The target was a bacterial acylphosphatase.

Target sequence: METRCYTVTGRVQGVGFRFTARQTARKLEIKGWVRNNPDGSVTVLAHAERHALDALESFLQRGPYGARVDGVDVEIVENTDVGEEFHVRH

Starting antibody Fv, with heavy chain (HC) and light chain (LC) each numbered sequentially: VH: QVQLQQPGAELVKPGASVRLSCKASGYDFTYHRIYWVRQRPGQGLQSIGGINPRSGNANFNERFKTKATLTVDKSSSIAYLQLNSLTSEDSAVYYCTRNGWKVDSPGFAYWGQGTLVTVSA VL: DIQMTQTTSSLSASLGDRVTISCRASQDISNYLNWYQQKPDGTVKLLIYYASNLESGVSSRFSGSGSGTDYSLTIKNLEQEDIATYFCQQSYSLLRTFGGGTKLEIK

Modelled complex:
């Protein structure tokens, strides 16, 4: 289990990104959250086993139909209490 | 323990280029952005930009978009800052830095010791 | 780039004093604001992250406050070792920016 913080850049807001990321994370049993940033990027905090996180990362690199993903940055962060679910966060 | 190691000094001539190194150790290099910061003599800290070692993607503060290039060597865990068309205004200390372990844009908890670049005829 | 302004470039105070250093952002940065101490030898140390969280190993004499566009660093019970320049930095965007710094001298 580890916690990854992703930053997704490109045309990634207003295209269903957060909704689809939540659906993907829930299917993979990933805990955490996703949020739009004011600079147009999206942040995804995800806690799970590495194989589940790698699958989520593959989705983030593709994005939903209508998105243009220009980059996916990742940092490993300290394990924190992310709750029991995956949420869209304000 | 996270360490960022930089050479102490570089002496270069106007018009040349220089490539500054930052050797990382004590963590998985590809999972953390490396940021670069400039400080001219007697002046404050200025962010240059940062690079994601996993993807190779770099972002630059506006002032540095044409002056600087950021790259990495993943196998050696080294980040590089290249500065082009050097003038005396580029004489400064250049730091590499990394975020701490905290979630969601932590501060720069880890700093290299800095490389003093002197541009002199 | 988000601009960070520290209007006070230098500040003089006595040992034991309480001082406050201000920092203003050009837009709302939602508490993504960090404070650094740079000693005269050039060594830089993170003091405060996310506006008010004390970095591990940093004296509780330091505290951070503020929200939106206006932030402050407070140092209470000044000691000789607090002679330094203090920088704010926004970490709201991927492109970090620093304030101009406030040099603290002890008279």
């Amino acid at each position: 289990m580890e916690t990854r913080c992703y930053t997704v850049t490109g045309r990634v807001q207003g295209v269903g990104f957060r909704f689809t990321a939540r659906q993907t994370a829930r299917k993979l049993e990933i805990k955490g959250w996703v949020r739009n940033n004011p600079d147009g990027s999206v942040t995804v905090l995800a806690h799970a086993e590495r194989h589940a996180l790698d699958a989520l990362e593959s989705f983030l690199q593709r994005g939903p139909y209508g998105a243009r993903v220009d980059g996916v940055d990742v940092e490993i962060v300290e394990n924190t209490d992310v709750g029991e679910e995956f949420h869209v966060r304000h | 323990q996270v360490q960022l190691q930089q050479p102490g000094a570089e002496l270069v001539k106007p018009g040349a280029s220089v490539r500054l190194s930052c050797k990382a150790s004590g963590y998985d290099f590809t999972y953390h952005r490396i940021y670069w910061v400039r400080q001219r003599p007697g002046q404050g800290l200025q962010s240059i930009g940062g690079i994601n070692p996993r993807s190779g993607n770099a972002n630059f503060n506006e002032r540095f978009k044409t002056k600087a290039t950021l790259t990495v060597d993943k196998s050696s865990s080294i980040a590089y800052l290249q500065l082009n068309s050097l003038t005396s205004e580029d004489s400064a200390v250049y730091y590499c830095t990394r975020n701490g372990w905290k979630v969601d844009s932590p501060g720069f908890a880890y700093w290299g010791q800095g490389t003093l670049v002197t541009v002199s005829a | 780039d988000i601009q960070m302004t520290q209007t006070t470039s230098s500040l003089s105070a006595s040992l034991g004093d309480r001082v406050t250093i201000s920092c203003r952002a050009s837009q709302d940065i939602s508490n993504y604001l960090n404070w650094y101490q740079q000693k005269p030898d050039g060594t830089v140390k993170l003091l405060i992250y996310y506006a008010s969280n004390l970095e591990s190993g940093v004296s509780s004499r330091f505290s951070g406050s503020g929200s939106g566009t206006d932030y402050s660093l407070t140092i209470k019970n000044l000691e000789q070792e607090d002679i330094a320049t203090y920088f704010c930095q926004q970490s709201y965007s991927l492109l970090r920016t620093f304030g101009g710094g406030t040099k603290l001298e002890i008279k």

Structures and outcomes alike were computed predictions, with nothing measured in a laboratory.

## Candidate 1: HC 104

Mutating HC aspartate 104 to proline replaced a salt-bridge partner of the target's Arg35 (residues without HC or LC are the target's). The candidate was predicted to bind worse than the start and was dropped. Proline lay against Trp33 and Arg89, while HC Asn52 lost its hydrogen bond to Asp73. The rigid ring may have distorted CDR-H3.

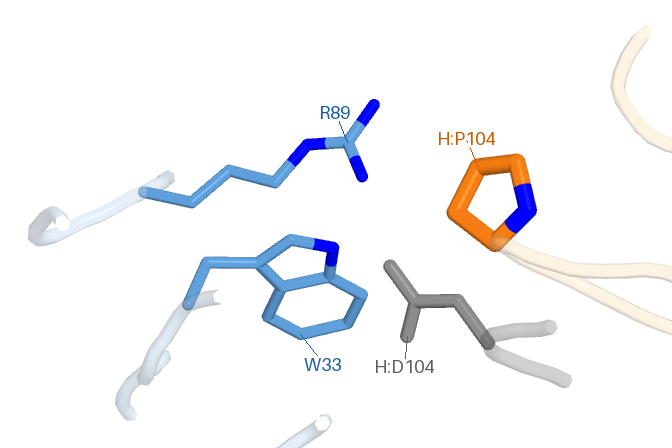
HC aspartate 104 to proline near Trp33 and Arg89, with the old binder overlaid on the new pose (old side chain gray, new orange, target blue). These views use one predicted model apiece and draw its polar contacts as dashes; the text follows the consensus of the predictions, so the two can differ.

## Candidate 2: HC 31 and LC 92

HC tyrosine 31 to aspartate was paired with LC tyrosine 92 to valine. The first tyrosine had touched Arg4, Val74 and Ile76, and the second Pro38. Predicted to bind more tightly, this became the best design so far. HC Asp31 kept the backbone hydrogen bond and packing with Ile76, and LC Val92 reached both Pro38 and Asp39. Smaller side chains may have allowed a closer fit, though neither mutation could be credited alone.

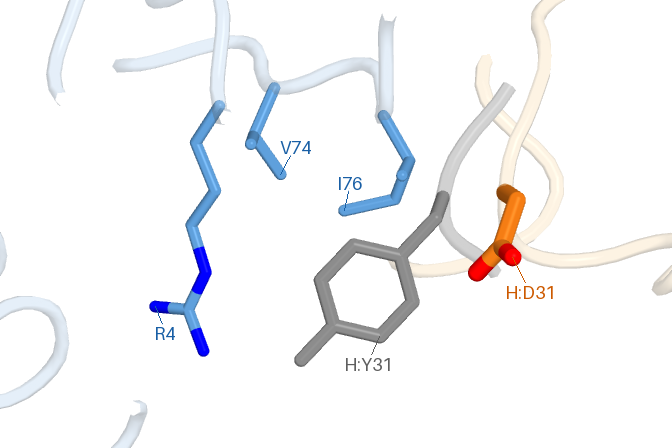
HC tyrosine 31 to aspartate, with Arg4, Val74 and Ile76.

## Candidate 3: HC 32 and 52

Next came HC histidine 32 to arginine and HC asparagine 52 to leucine. The histidine had grazed Glu75 and Ile76, while the asparagine hydrogen-bonded to Asp73 and the Val74 backbone. The pair scored below the best design so far. HC Arg32 formed a salt bridge with Glu75, but HC Leu52 merely rested on Asp73. Leucine's inability to make side-chain hydrogen bonds plausibly contributed.

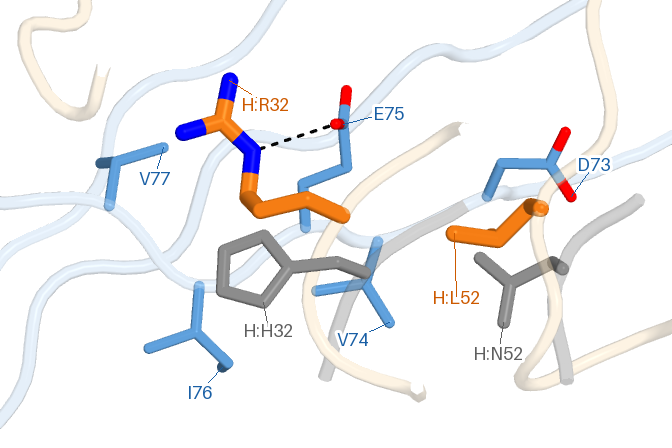
HC asparagine 52 to leucine and histidine 32 to arginine, with Asp73 through Val77.

## Candidate 4: LC 92

LC valine 92 to glutamine altered the CDR-L3 residue lying against Pro38 and Asp39. Predicted binding was far weaker, and the pose was too uncertain to interpret. Perhaps this target loop suited a compact, nonpolar neighbor better than a long, polar one.

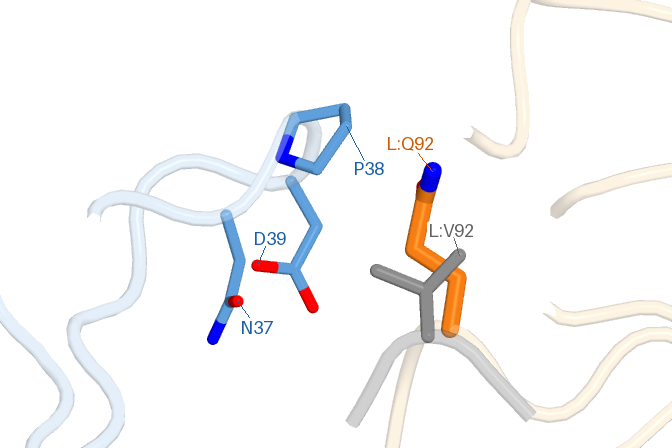
LC valine 92 to glutamine, with Asn37, Pro38 and Asp39.

## Candidate 5: HC 52

HC asparagine 52 to serine shortened the CDR-H2 side chain bonded to Asp73 and the Val74 backbone. This candidate was predicted to bind worse. Serine still touched Asp73 but made neither hydrogen bond, suggesting that the position needed reach as well as polarity.

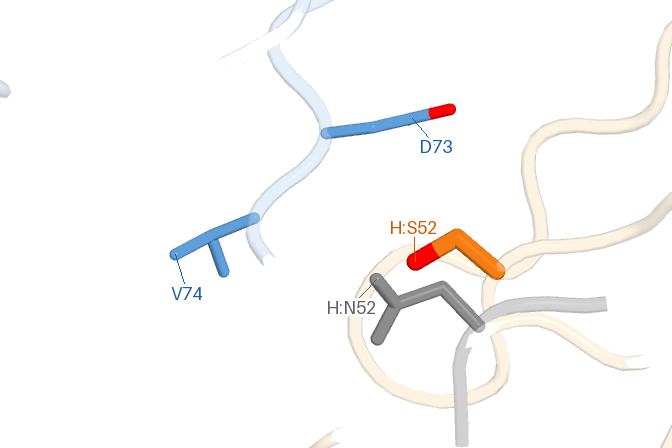
HC asparagine 52 to serine, with Asp73 and Val74.

## Candidate 6: HC 104

HC aspartate 104 to glutamate lengthened a residue that now touched Trp33 and formed salt bridges with Arg35 and Arg89. Predicted binding was about the same, and aspartate stayed. Glutamate only brushed Thr80, so the bridges seemed dispensable. Proline's earlier penalty therefore probably reflected something beyond lost charge.

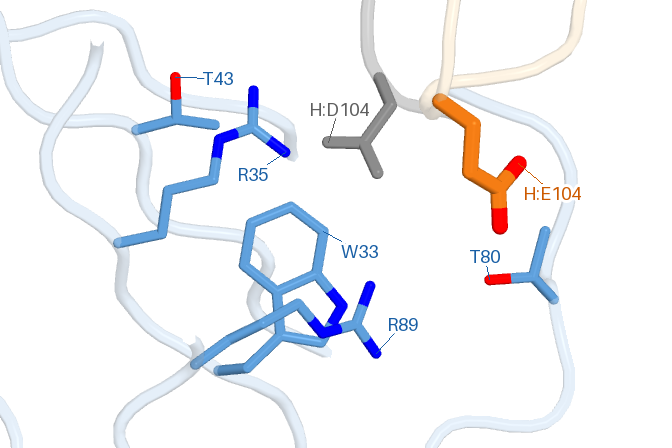
HC aspartate 104 to glutamate, with Trp33, Arg35, Thr43, Thr80 and Arg89.

## Candidate 7: HC 54 and LC 94

This candidate combined HC arginine 54 to serine with LC leucine 94 to aspartate. The arginine had lain on Val74, near the like-charged Arg4, and the leucine on Thr7 and Asp73. It scored far below the best design so far, and no reliable pose emerged. Lost packing or repulsion between LC Asp94 and Asp73 could have been responsible.

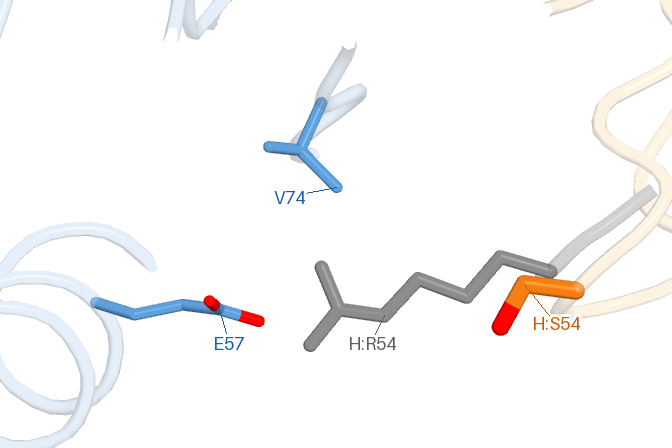
HC arginine 54 to serine, overlaid on the earlier design's pose, with Glu57 and Val74.

## Candidate 8: HC 99

In CDR-H3, HC asparagine 99 to arginine replaced a hydrogen-bond partner of Glu75. The candidate was predicted to bind better and was carried forward. Arginine packed against Glu75 and formed a salt bridge with it, while HC His32 gained a hydrogen bond to the same residue. A long, positive side chain apparently complemented this acidic strand.

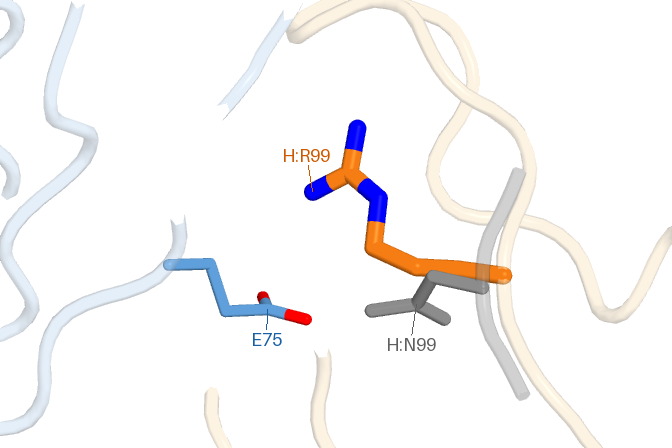
HC asparagine 99 to arginine, with Glu75.

## Candidate 9: HC 55 and 106

HC serine 55 to aspartate and HC proline 106 to leucine changed two residues without steady target contacts. Together they scored above the best design so far, and both were kept. HC Asp55 just reached Val72, HC Leu106 had no consistent contact, and HC Arg33 gained packing on Asp73. These small shifts did not clearly explain the improvement.

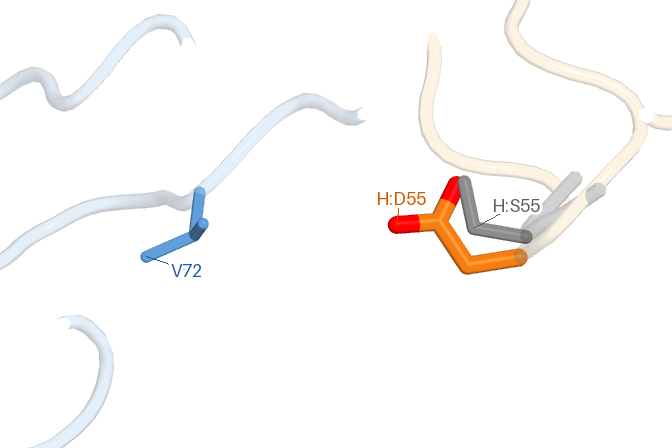
HC serine 55 to aspartate, with Val72.

## Candidate 10: HC 33

HC arginine 33 to alanine removed a side chain that lay across Asp73 and Glu75 and formed a salt bridge with Asp73. The result was predicted to bind more weakly. Only the backbone hydrogen bond to Glu75 survived, implying that arginine's charge, length or both mattered.

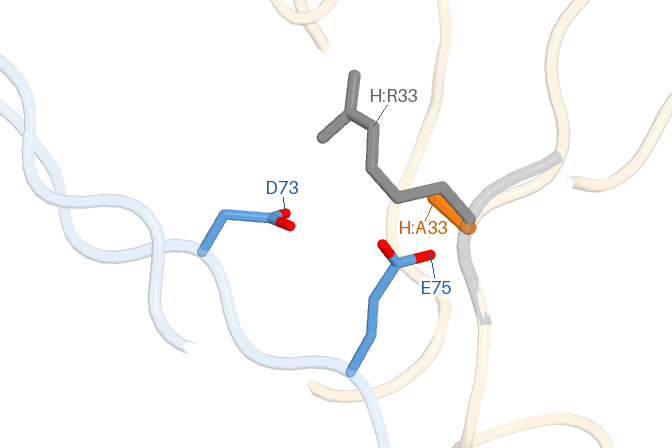
HC arginine 33 to alanine, with Asp73 and Glu75.

## Candidate 11: HC 54

HC arginine 54 to alanine truncated the side chain resting on Val74 near Arg4. It scored below the best design so far. Alanine made no lasting contact, and HC Arg33 lost its packing on Asp73. The arginine's packing apparently outweighed any repulsion from Arg4.

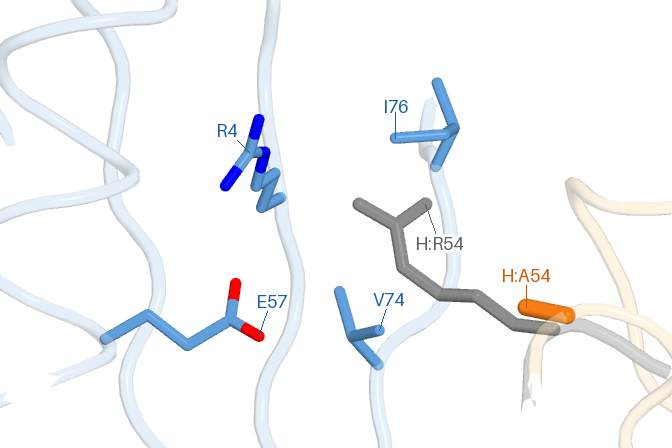
HC arginine 54 to alanine, with Arg4, Glu57, Val74 and Ile76.

## Candidate 12: LC 92

LC valine 92 to tyrosine restored the starting residue where valine touched Pro38 and Asp39. This candidate was predicted to bind far worse. Tyrosine touched only Pro38, while LC Ser30 lost contact with Pro38 and LC Leu94 with Thr7 and Asp73. As with glutamine, a larger side chain seemed to unsettle the fit, suggesting that valine had contributed to candidate 2's gain.

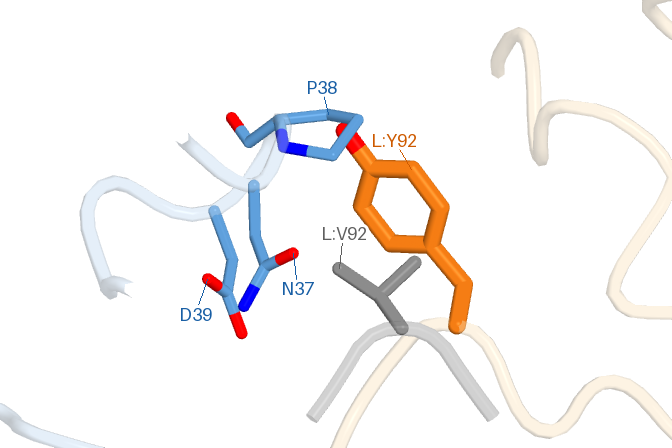
LC valine 92 to tyrosine, with Asn37, Pro38 and Asp39.

## Candidate 13: HC 31 and 52

HC aspartate 31 to arginine accompanied HC asparagine 52 to histidine. The aspartate had contacted Ile76, and the asparagine had bonded to Asp73 and the Val74 backbone. The pair was predicted to bind much more weakly. HC Arg31 held on to Ile76 and gained a salt bridge with Glu2, but sat near Arg4 and Arg50. HC His52 kept only the Val74 bond. Charge repulsion and the missing Asp73 bond were both plausible causes.

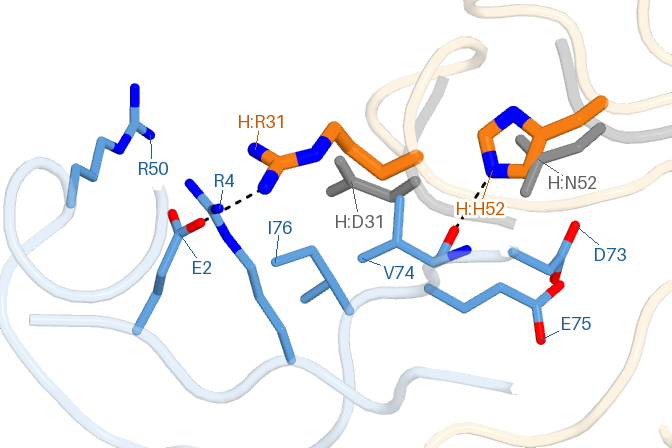
HC aspartate 31 to arginine and asparagine 52 to histidine, with Glu2, Arg4, Arg50 and Asp73 through Ile76.

## Candidate 14: HC 32

HC histidine 32 to arginine was now tried alone, with the histidine hydrogen-bonded to Glu75 and the Ile76 backbone. The mutant scored below the best design so far. Arginine formed a salt bridge with Glu75 but lost the Ile76 bond, and some packing elsewhere disappeared. With HC Arg33 and HC Arg99 already beside Glu75, another arginine may have crowded the site.

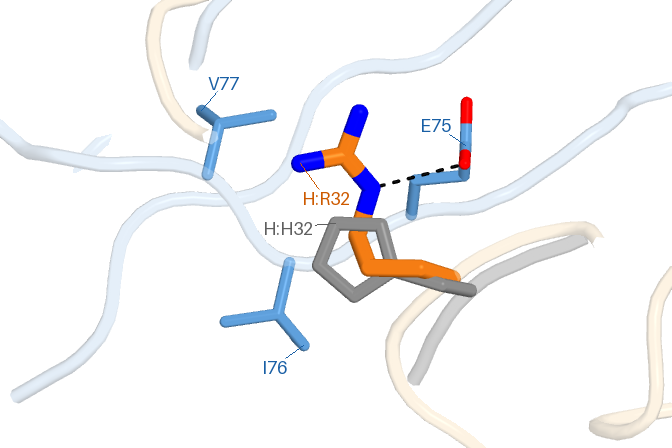
HC histidine 32 to arginine, with Glu75, Ile76 and Val77.

## Candidate 15: HC 101

HC tryptophan 101 to phenylalanine shrank a residue that lay against Glu78 and shared a backbone hydrogen bond with it. Predicted binding was essentially unchanged, so tryptophan remained. Phenylalanine preserved both contacts, suggesting that the smaller ring sufficed.

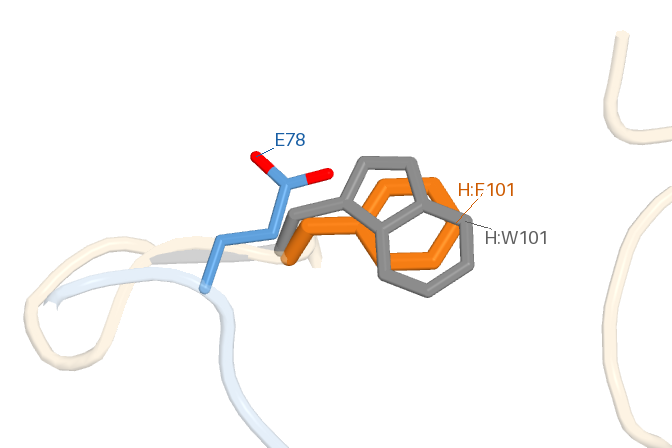
HC tryptophan 101 to phenylalanine, with Glu78.

## What the predictions favored

Candidate 9 was the overall best, carrying HC Asp31, HC Asp55, HC Arg99, HC Leu106 and LC Val92. It was predicted to bind far better than the start, with a confidently modelled interface.

Final design: VH: QVQLQQPGAELVKPGASVRLSCKASGYDFTDHRIYWVRQRPGQGLQSIGGINPRDGNANFNERFKTKATLTVDKSSSIAYLQLNSLTSEDSAVYYCTRRGWKVDSLGFAYWGQGTLVTVSA VL: DIQMTQTTSSLSASLGDRVTISCRASQDISNYLNWYQQKPDGTVKLLIYYASNLESGVSSRFSGSGSGTDYSLTIKNLEQEDIATYFCQQSVSLLRTFGGGTKLEIK

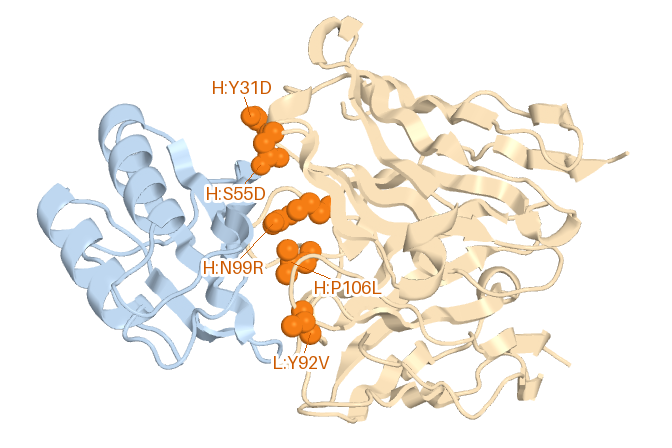
The whole final complex, with the target pale blue, the binder pale orange and side chains that differ from the start as orange spheres.

The heavy chain gripped the acidic stretch from Asp73 to Glu78. There the predictions favored arginines at HC 33 and HC 99 for salt bridges, asparagine at HC 52 and histidine at HC 32 for paired hydrogen bonds, and a long side chain at HC 54 to cover Val74. HC 31 and HC 101 supplied backbone hydrogen bonds, and HC 101 accepted either aromatic residue tried. On the light chain, the predictions strongly favored compact, nonpolar valine at LC 92 against Pro38 and Asp39.

They disfavored larger residues at LC 92, proline at HC 104, arginine at HC 32 and every tested replacement of HC Asn52. Positive charge at HC 31 and negative charge at LC 94 also looked risky, although each was tested only alongside another mutation.